Nanobody replacements against an IS200/IS605 family transposase

A tyrosine flanked by two glutamates marks the site on this target, an IS200/IS605 family transposase. The binder is a nanobody, and both chains are numbered sequentially, without an antibody numbering scheme. All structures and outcomes here are unverified predictions from a structural model, not measurements.

Target: MKEKKRKISHCVYNINYHIVFCPKYRHSIFENELESELSRIFKDIAYNYGFEVLEYEIMPDHIHLFVSAPPTIAPTEIVKILKSISANRIFKTFPNLKKSKFWGSGLWSKGYYVGTAGAVSSEIIVKYIQNQKS

Starting nanobody: QVQLQESGGGLVQPGGSLRLSCTASESLSSFRRMGWYRQISGKERELVARISIFFGSTDYSDSVKGRFTITRDNTKNTVYLQMNSLKRGDTAVYYCNARLRNDPDGRHIWGQGTQVTVSS

The binder's CDR1 and CDR2 lie against the target strand carrying E55, Y56 and E57, while CDR3 reaches the helix carrying E35 and R40. Each variant is built on the working design, the best so far, and compared with it. Replacements always refer to the binder.

The first variant is D59F/P104F. In CDR2, D59 rests against target M59 and P60, and in CDR3, P104 only grazes target S36 and R40. Once D59F/P104F is made, the binder is predicted to grip far more tightly. The pose shifts, F59 spreads over target S28, M59, P60 and D61, and F104 lies against target S39, K43 and Y56. Both rings probably bury more surface, though their shares cannot be separated. This becomes the working design.

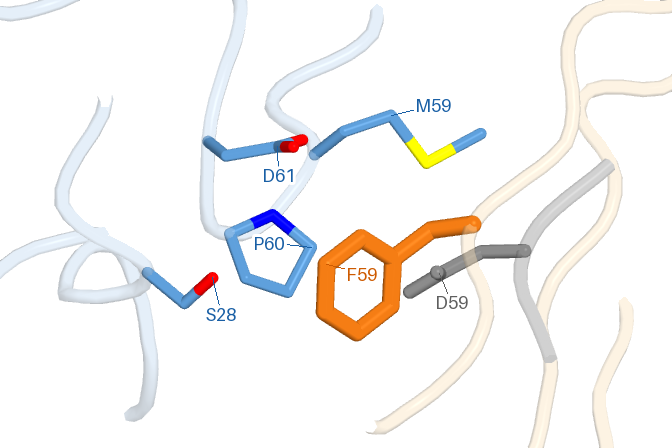
D59F beside target S28, M59, P60 and D61, with the old side chain gray, the new one orange and target residues blue. The close-ups each come from a single predicted structure, whose polar contacts are dashed; some don't hold up in repeat predictions, and the text doesn't count them.

S57E replaces a CDR2 serine that hydrogen-bonds to target H62 and H64. The substitution is predicted to be roughly neutral for affinity. The glutamate keeps both bonds and reaches target M59, but binder R50 loses its salt bridge to target E31. Gains and losses may cancel, and the serine stays.

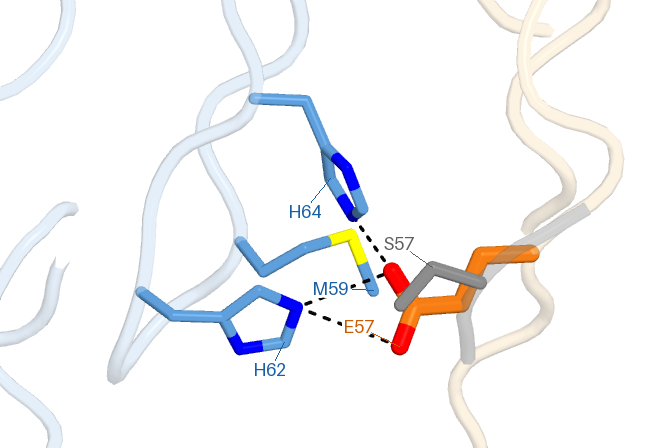
S57E with target M59, H62 and H64.

In R32N/F54R, the original CDR1 arginine forms salt bridges with target E35 and E57 and hydrogen-bonds to Y56, while F54 in CDR2 touches target E55 and F66. The pair yields a binder expected to hold far less firmly. The asparagine bonds to the Y56 backbone but cannot form salt bridges. R54 keeps the same neighbors, while binder F55 loses part of its contact. Lost charge pairing and looser packing are both plausible causes.

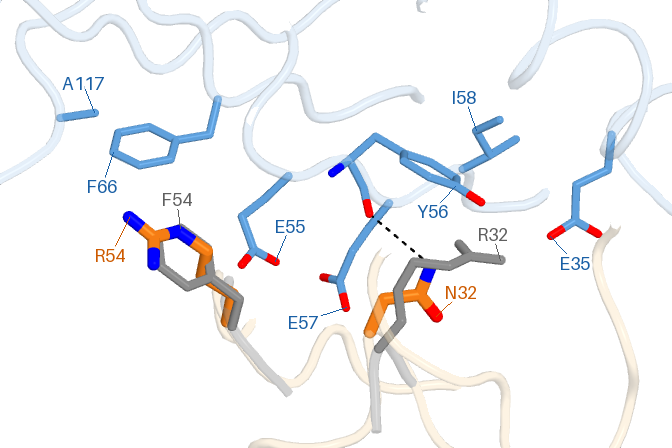
R32N/F54R near target E35, E55, Y56, E57 and F66.

I53V/R99K alters I53 in CDR2, which has no lasting target contact, and R99 in CDR3, which pairs with target E35. Under I53V/R99K, predicted binding is better. K99 keeps the salt bridge and V53 also stays clear of the target, so the contacts do not explain the gain. Both replacements enter the working design.

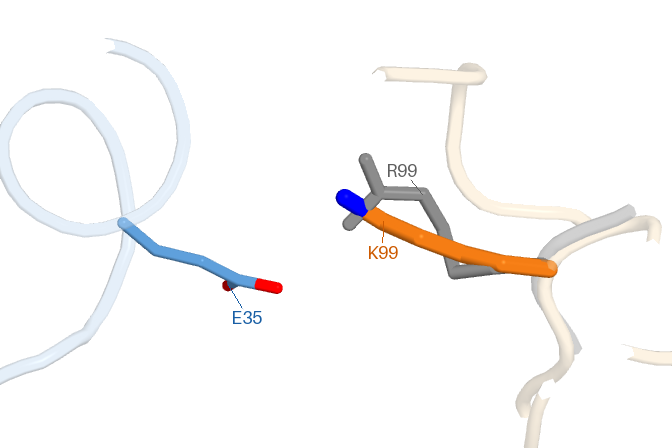
R99K with target E35.

S57E is tried again on this new background, where the serine touches and hydrogen-bonds to target H64. Carrying it, the binder is essentially unchanged in modelled binding. The glutamate adds target H62 and M59, while binder L47, R50 and F55 each give up some contact. The position seems to accept either polar side chain, and serine is retained.

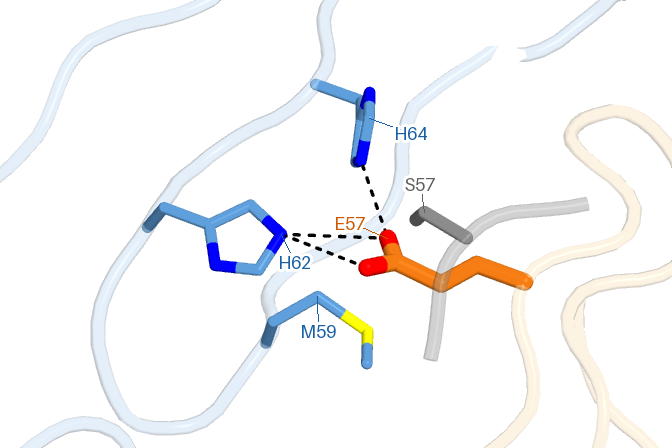
S57E on the updated binder, with target M59, H62 and H64.

R50V removes a CDR2 arginine that pairs with target E31, bonds to the I58 backbone and touches M59. R50V improves predicted binding. Valine keeps only the M59 contact, and binder S57 regains its bond to target H62. A small nonpolar group may suit the methionine better than a long charged one that is costly to bury, though the contacts alone do not show this. V50 joins the working design.

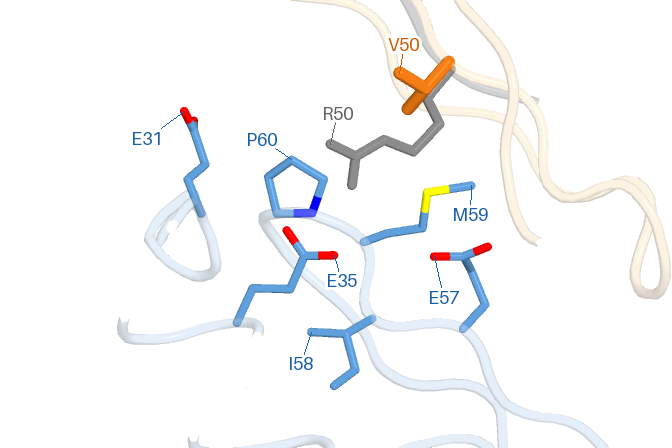
R50V near target E31, I58, M59 and P60.

R32E/I51T changes the arginine bridging target E35 and E57, along with a CDR2 isoleucine that skims target M59. With both made, the binder is expected to grip far more loosely. T51 remains peripheral, but E32 puts a negative charge beside target E57, and binder F104 slips off target S39 and Y56. Repulsion in place of attraction is the likely main cost.

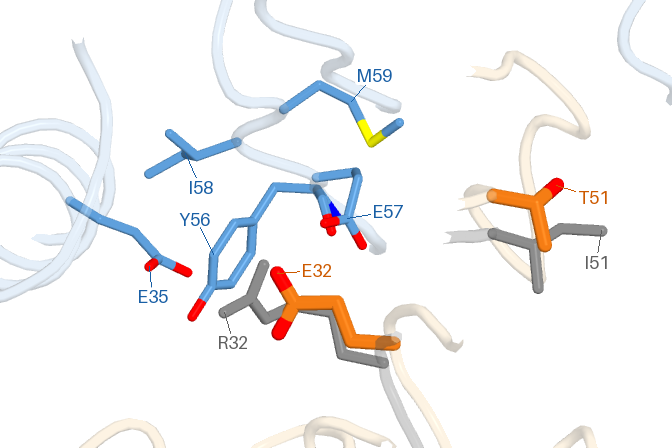
R32E/I51T with target E35, Y56, E57 and M59.

R32H/D105K replaces the same arginine and the CDR3 aspartate that pairs with target R40. These substitutions sharply reduce predicted affinity. H32 bonds to target Y56 but pairs with neither glutamate, K105 finds no stable partner, and binder F104 loses its packing. Either change could be responsible, since each removes charge complementarity.

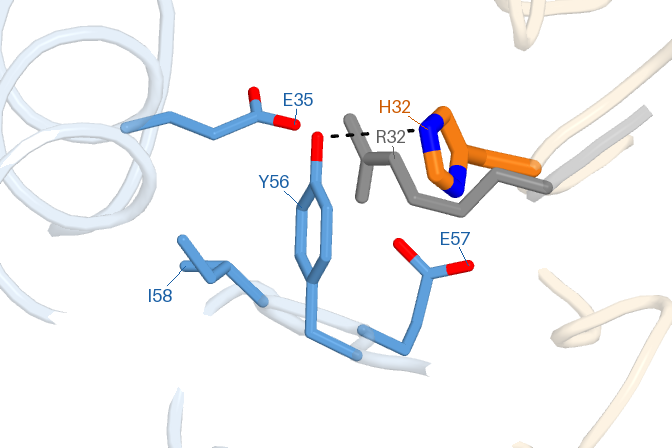
R32H with target E35, Y56, E57 and I58.

F55Y/T58N falls in CDR2. F55 nestles among target H18, E55, Y56, E57, H64, L65 and F66, whereas T58 only brushes target M59 and H62. The pair yields a binder modelled as holding much less firmly. Y55 bonds to the target's F66 backbone but loses H18, E55 and L65, and N58 stays marginal. The added hydroxyl may keep the ring from seating fully.

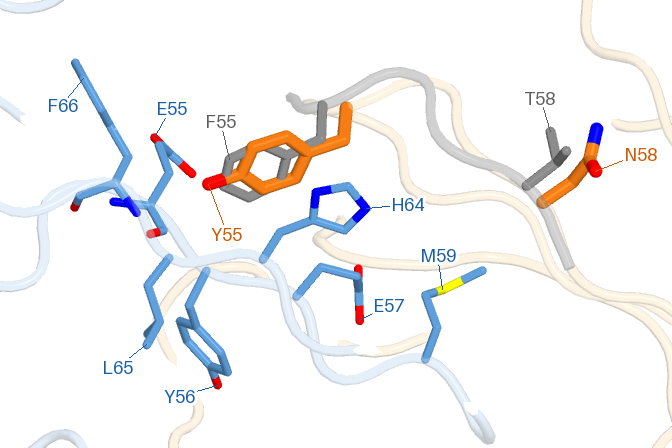
F55Y/T58N near target E55, Y56, E57, M59, H64, L65 and F66.

R32Y/F55H replaces both the glutamate-bridging arginine and that enclosed phenylalanine. Under R32Y/F55H, computed binding is far worse. The pose shifts, with Y32 lying against target E57 and I58, and H55 reaching only target E57 and H64. Their hydrogen bonds apparently cannot make up for the lost salt bridges and nonpolar packing.

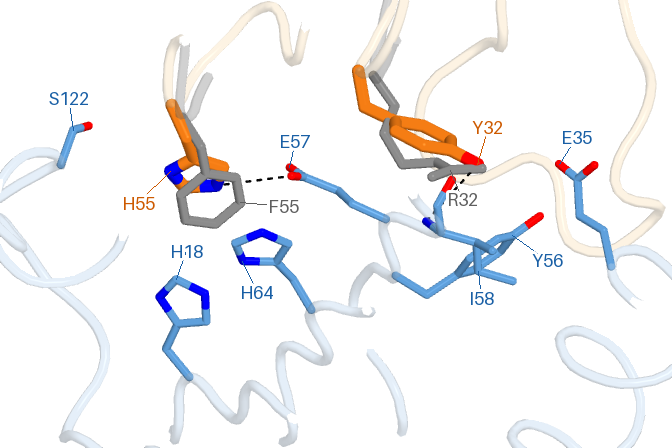
R32Y/F55H with target H18, E35, Y56, E57, I58 and H64, the old binder overlaid on the new pose.

R101T changes a CDR3 arginine that forms a salt bridge with target E55. Carrying R101T, the binder is impaired in predicted binding. The short, neutral threonine makes no lasting contact. As nothing else is replaced, this is fairly direct evidence that the charge pair contributes.

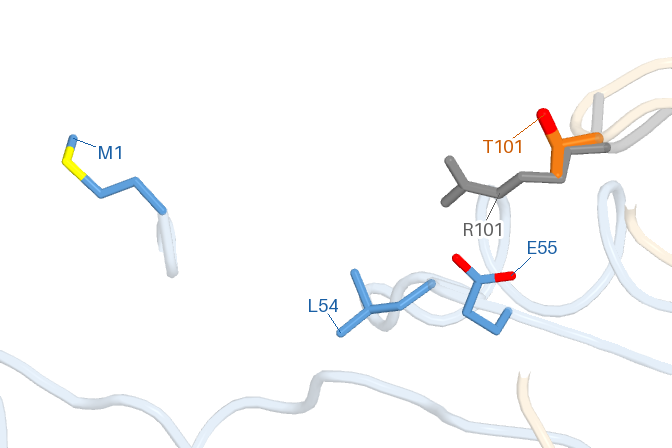
R101T near target M1, L54 and E55.

In S57K/F104I, the serine being replaced bonds to target H62 and H64, and the phenylalanine lies against target S39, K43 and Y56, with a backbone bond to S39. S57K/F104I weakens modelled binding. K57 touches H64 but bonds to neither histidine, while I104 trades Y56 for R40 and loses the backbone bond. The missing hydrogen bonds, the missing aromatic contact or both may account for this.

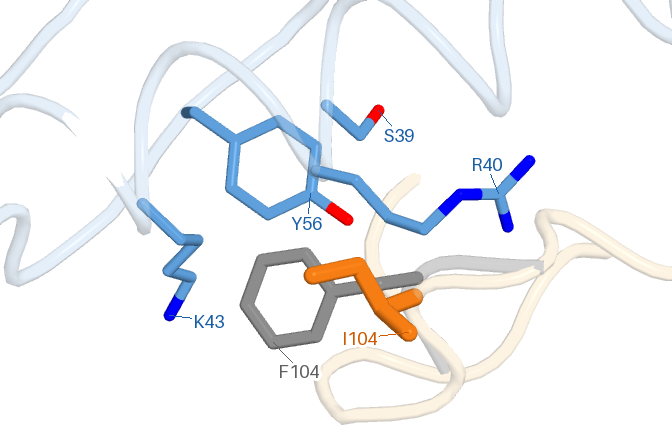
F104I with target S39, R40, K43 and Y56.

R32Q/F59M exchanges the arginine at target E35 and E57 and the ring covering target S28, P60 and D61. Once these are made, the predicted grip is far looser. Q32 bonds to the target's Y56 backbone without any salt bridge, the new methionine misses S28, and binder F104 again loses its packing. That recurring loss suggests R32 helps hold the binder where CDR3 can settle.

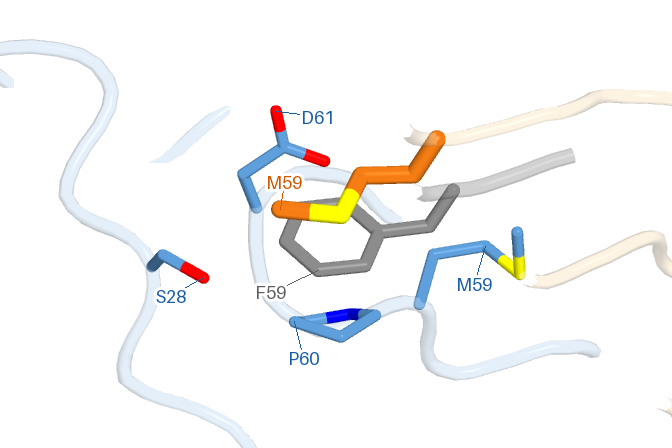
F59M with target S28, M59, P60 and D61.

R33H/F54I involves a CDR1 arginine that touches target E57 and bonds to the I58 backbone, and a phenylalanine against target M1, E55 and F66. The substitutions lower expected affinity. H33 bonds to E57 instead of I58, and I54 retains only E55. Isoleucine may be too small to span this patch, although its effect is not isolated.

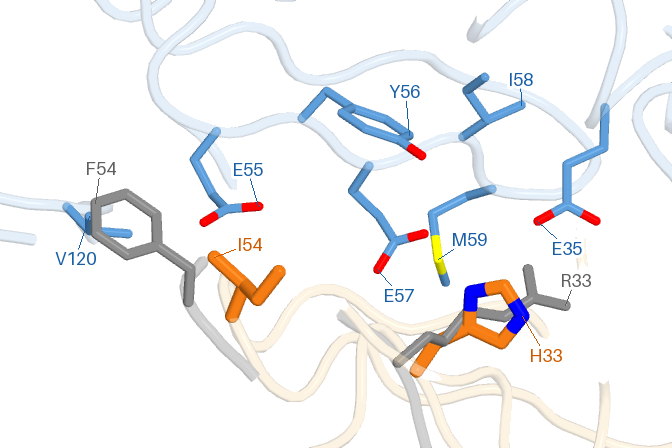
R33H/F54I near target E55, Y56, E57 and I58.

F55S/F104Y changes the ring enclosed by the target strands and the ring against target S39, K43 and Y56. It yields a binder predicted to hold far less firmly. Y104 keeps those neighbors and hydrogen-bonds to K43, whereas S55 touches only target H64. The space vacated at binder position 55 is the likelier cause.

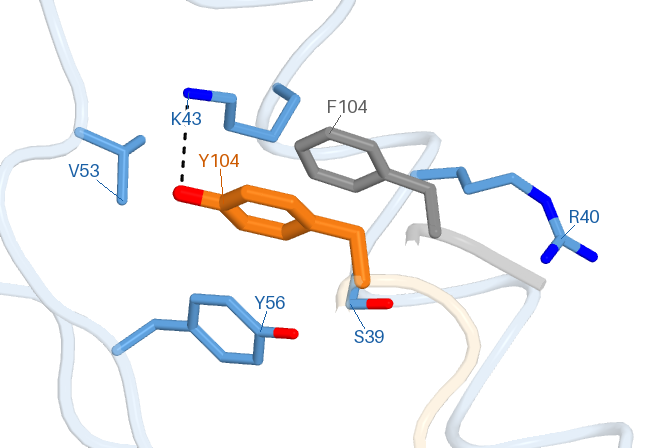
F104Y with target S39, R40, K43 and Y56.

F55L/H108L pairs another change to the enclosed ring with one to a CDR3 histidine that grazes target N32. Under F55L/H108L, modelled binding is much worse. L108 stays at the margin, L55 reaches only target E57, H64 and F66, and binder R32 leaves target E35 and E57 for E55. Nonpolar character alone seems insufficient without the ring's size and flat shape.

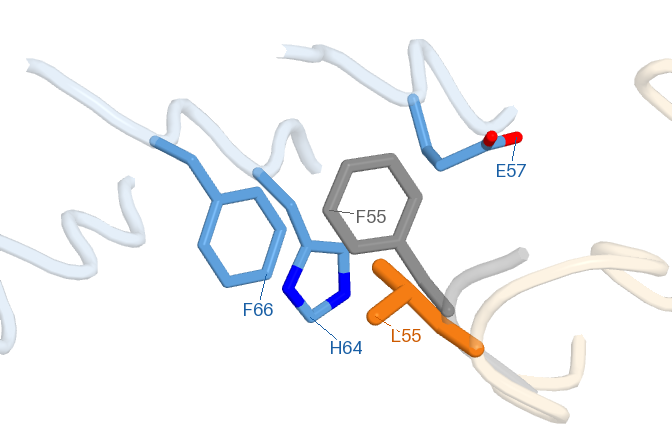
F55L with target E57, H64 and F66, the old binder overlaid on the new pose.

K99D/G106P alters the lysine paired with target E35 and a CDR3 glycine that skims target S36. Carrying both, the binder is greatly impaired in predicted binding. D99 sets like charge beside E35, P106 has no lasting contact, and binder R32 loses its salt bridges. Repulsion is a likely cause, and proline may also distort the loop.

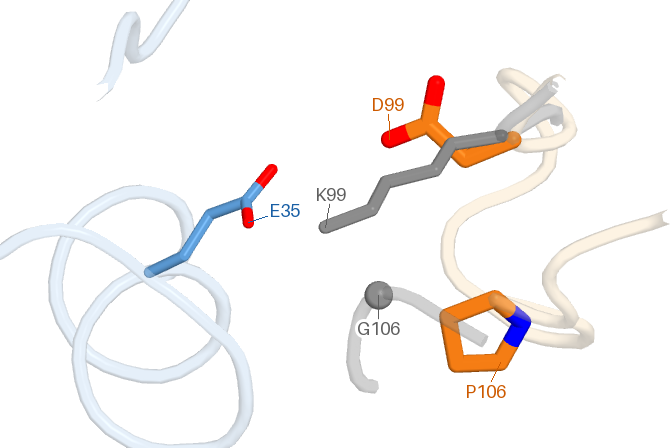
K99D/G106P near target E35, the old binder overlaid on the new pose.

The best design overall is the working design reached with R50V. It carries R50V/I53V/D59F/R99K/P104F, has a confidently modelled interface and is predicted to bind far better than the starting nanobody.

Final nanobody: QVQLQESGGGLVQPGGSLRLSCTASESLSSFRRMGWYRQISGKERELVAVISVFFGSTFYSDSVKGRFTITRDNTKNTVYLQMNSLKRGDTAVYYCNAKLRNDFDGRHIWGQGTQVTVSS

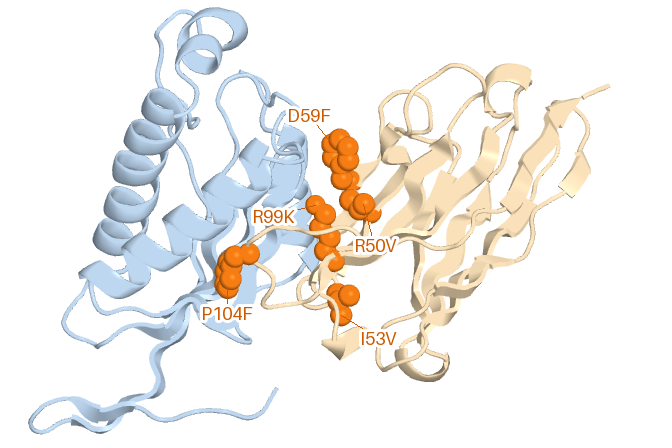
The final complex, with the target pale blue, the binder pale orange and side chains that differ from the start as orange spheres.

The predictions favor positive charge facing the target's glutamates: binder R32 at E35 and E57, K99 at E35, and R101 at E55. Binder D105 supplies the opposite charge for target R40. They also favor phenylalanine at binder position 55, among the target strands, with further rings at 54 near target F66, at 59 over target P60 and at 104 against target Y56. Valine suits binder position 50 beside target M59, and position 57 takes serine or glutamate for bonding to the target's histidines.

The models argue against acidic residues at binder positions 32 and 99, against giving up R32 or R101, and against smaller or more polar substitutes for F55. Every variant altering R32 or F55 fares far worse, although each carries a second replacement, so those two preferences rest on a consistent pattern rather than an isolated test.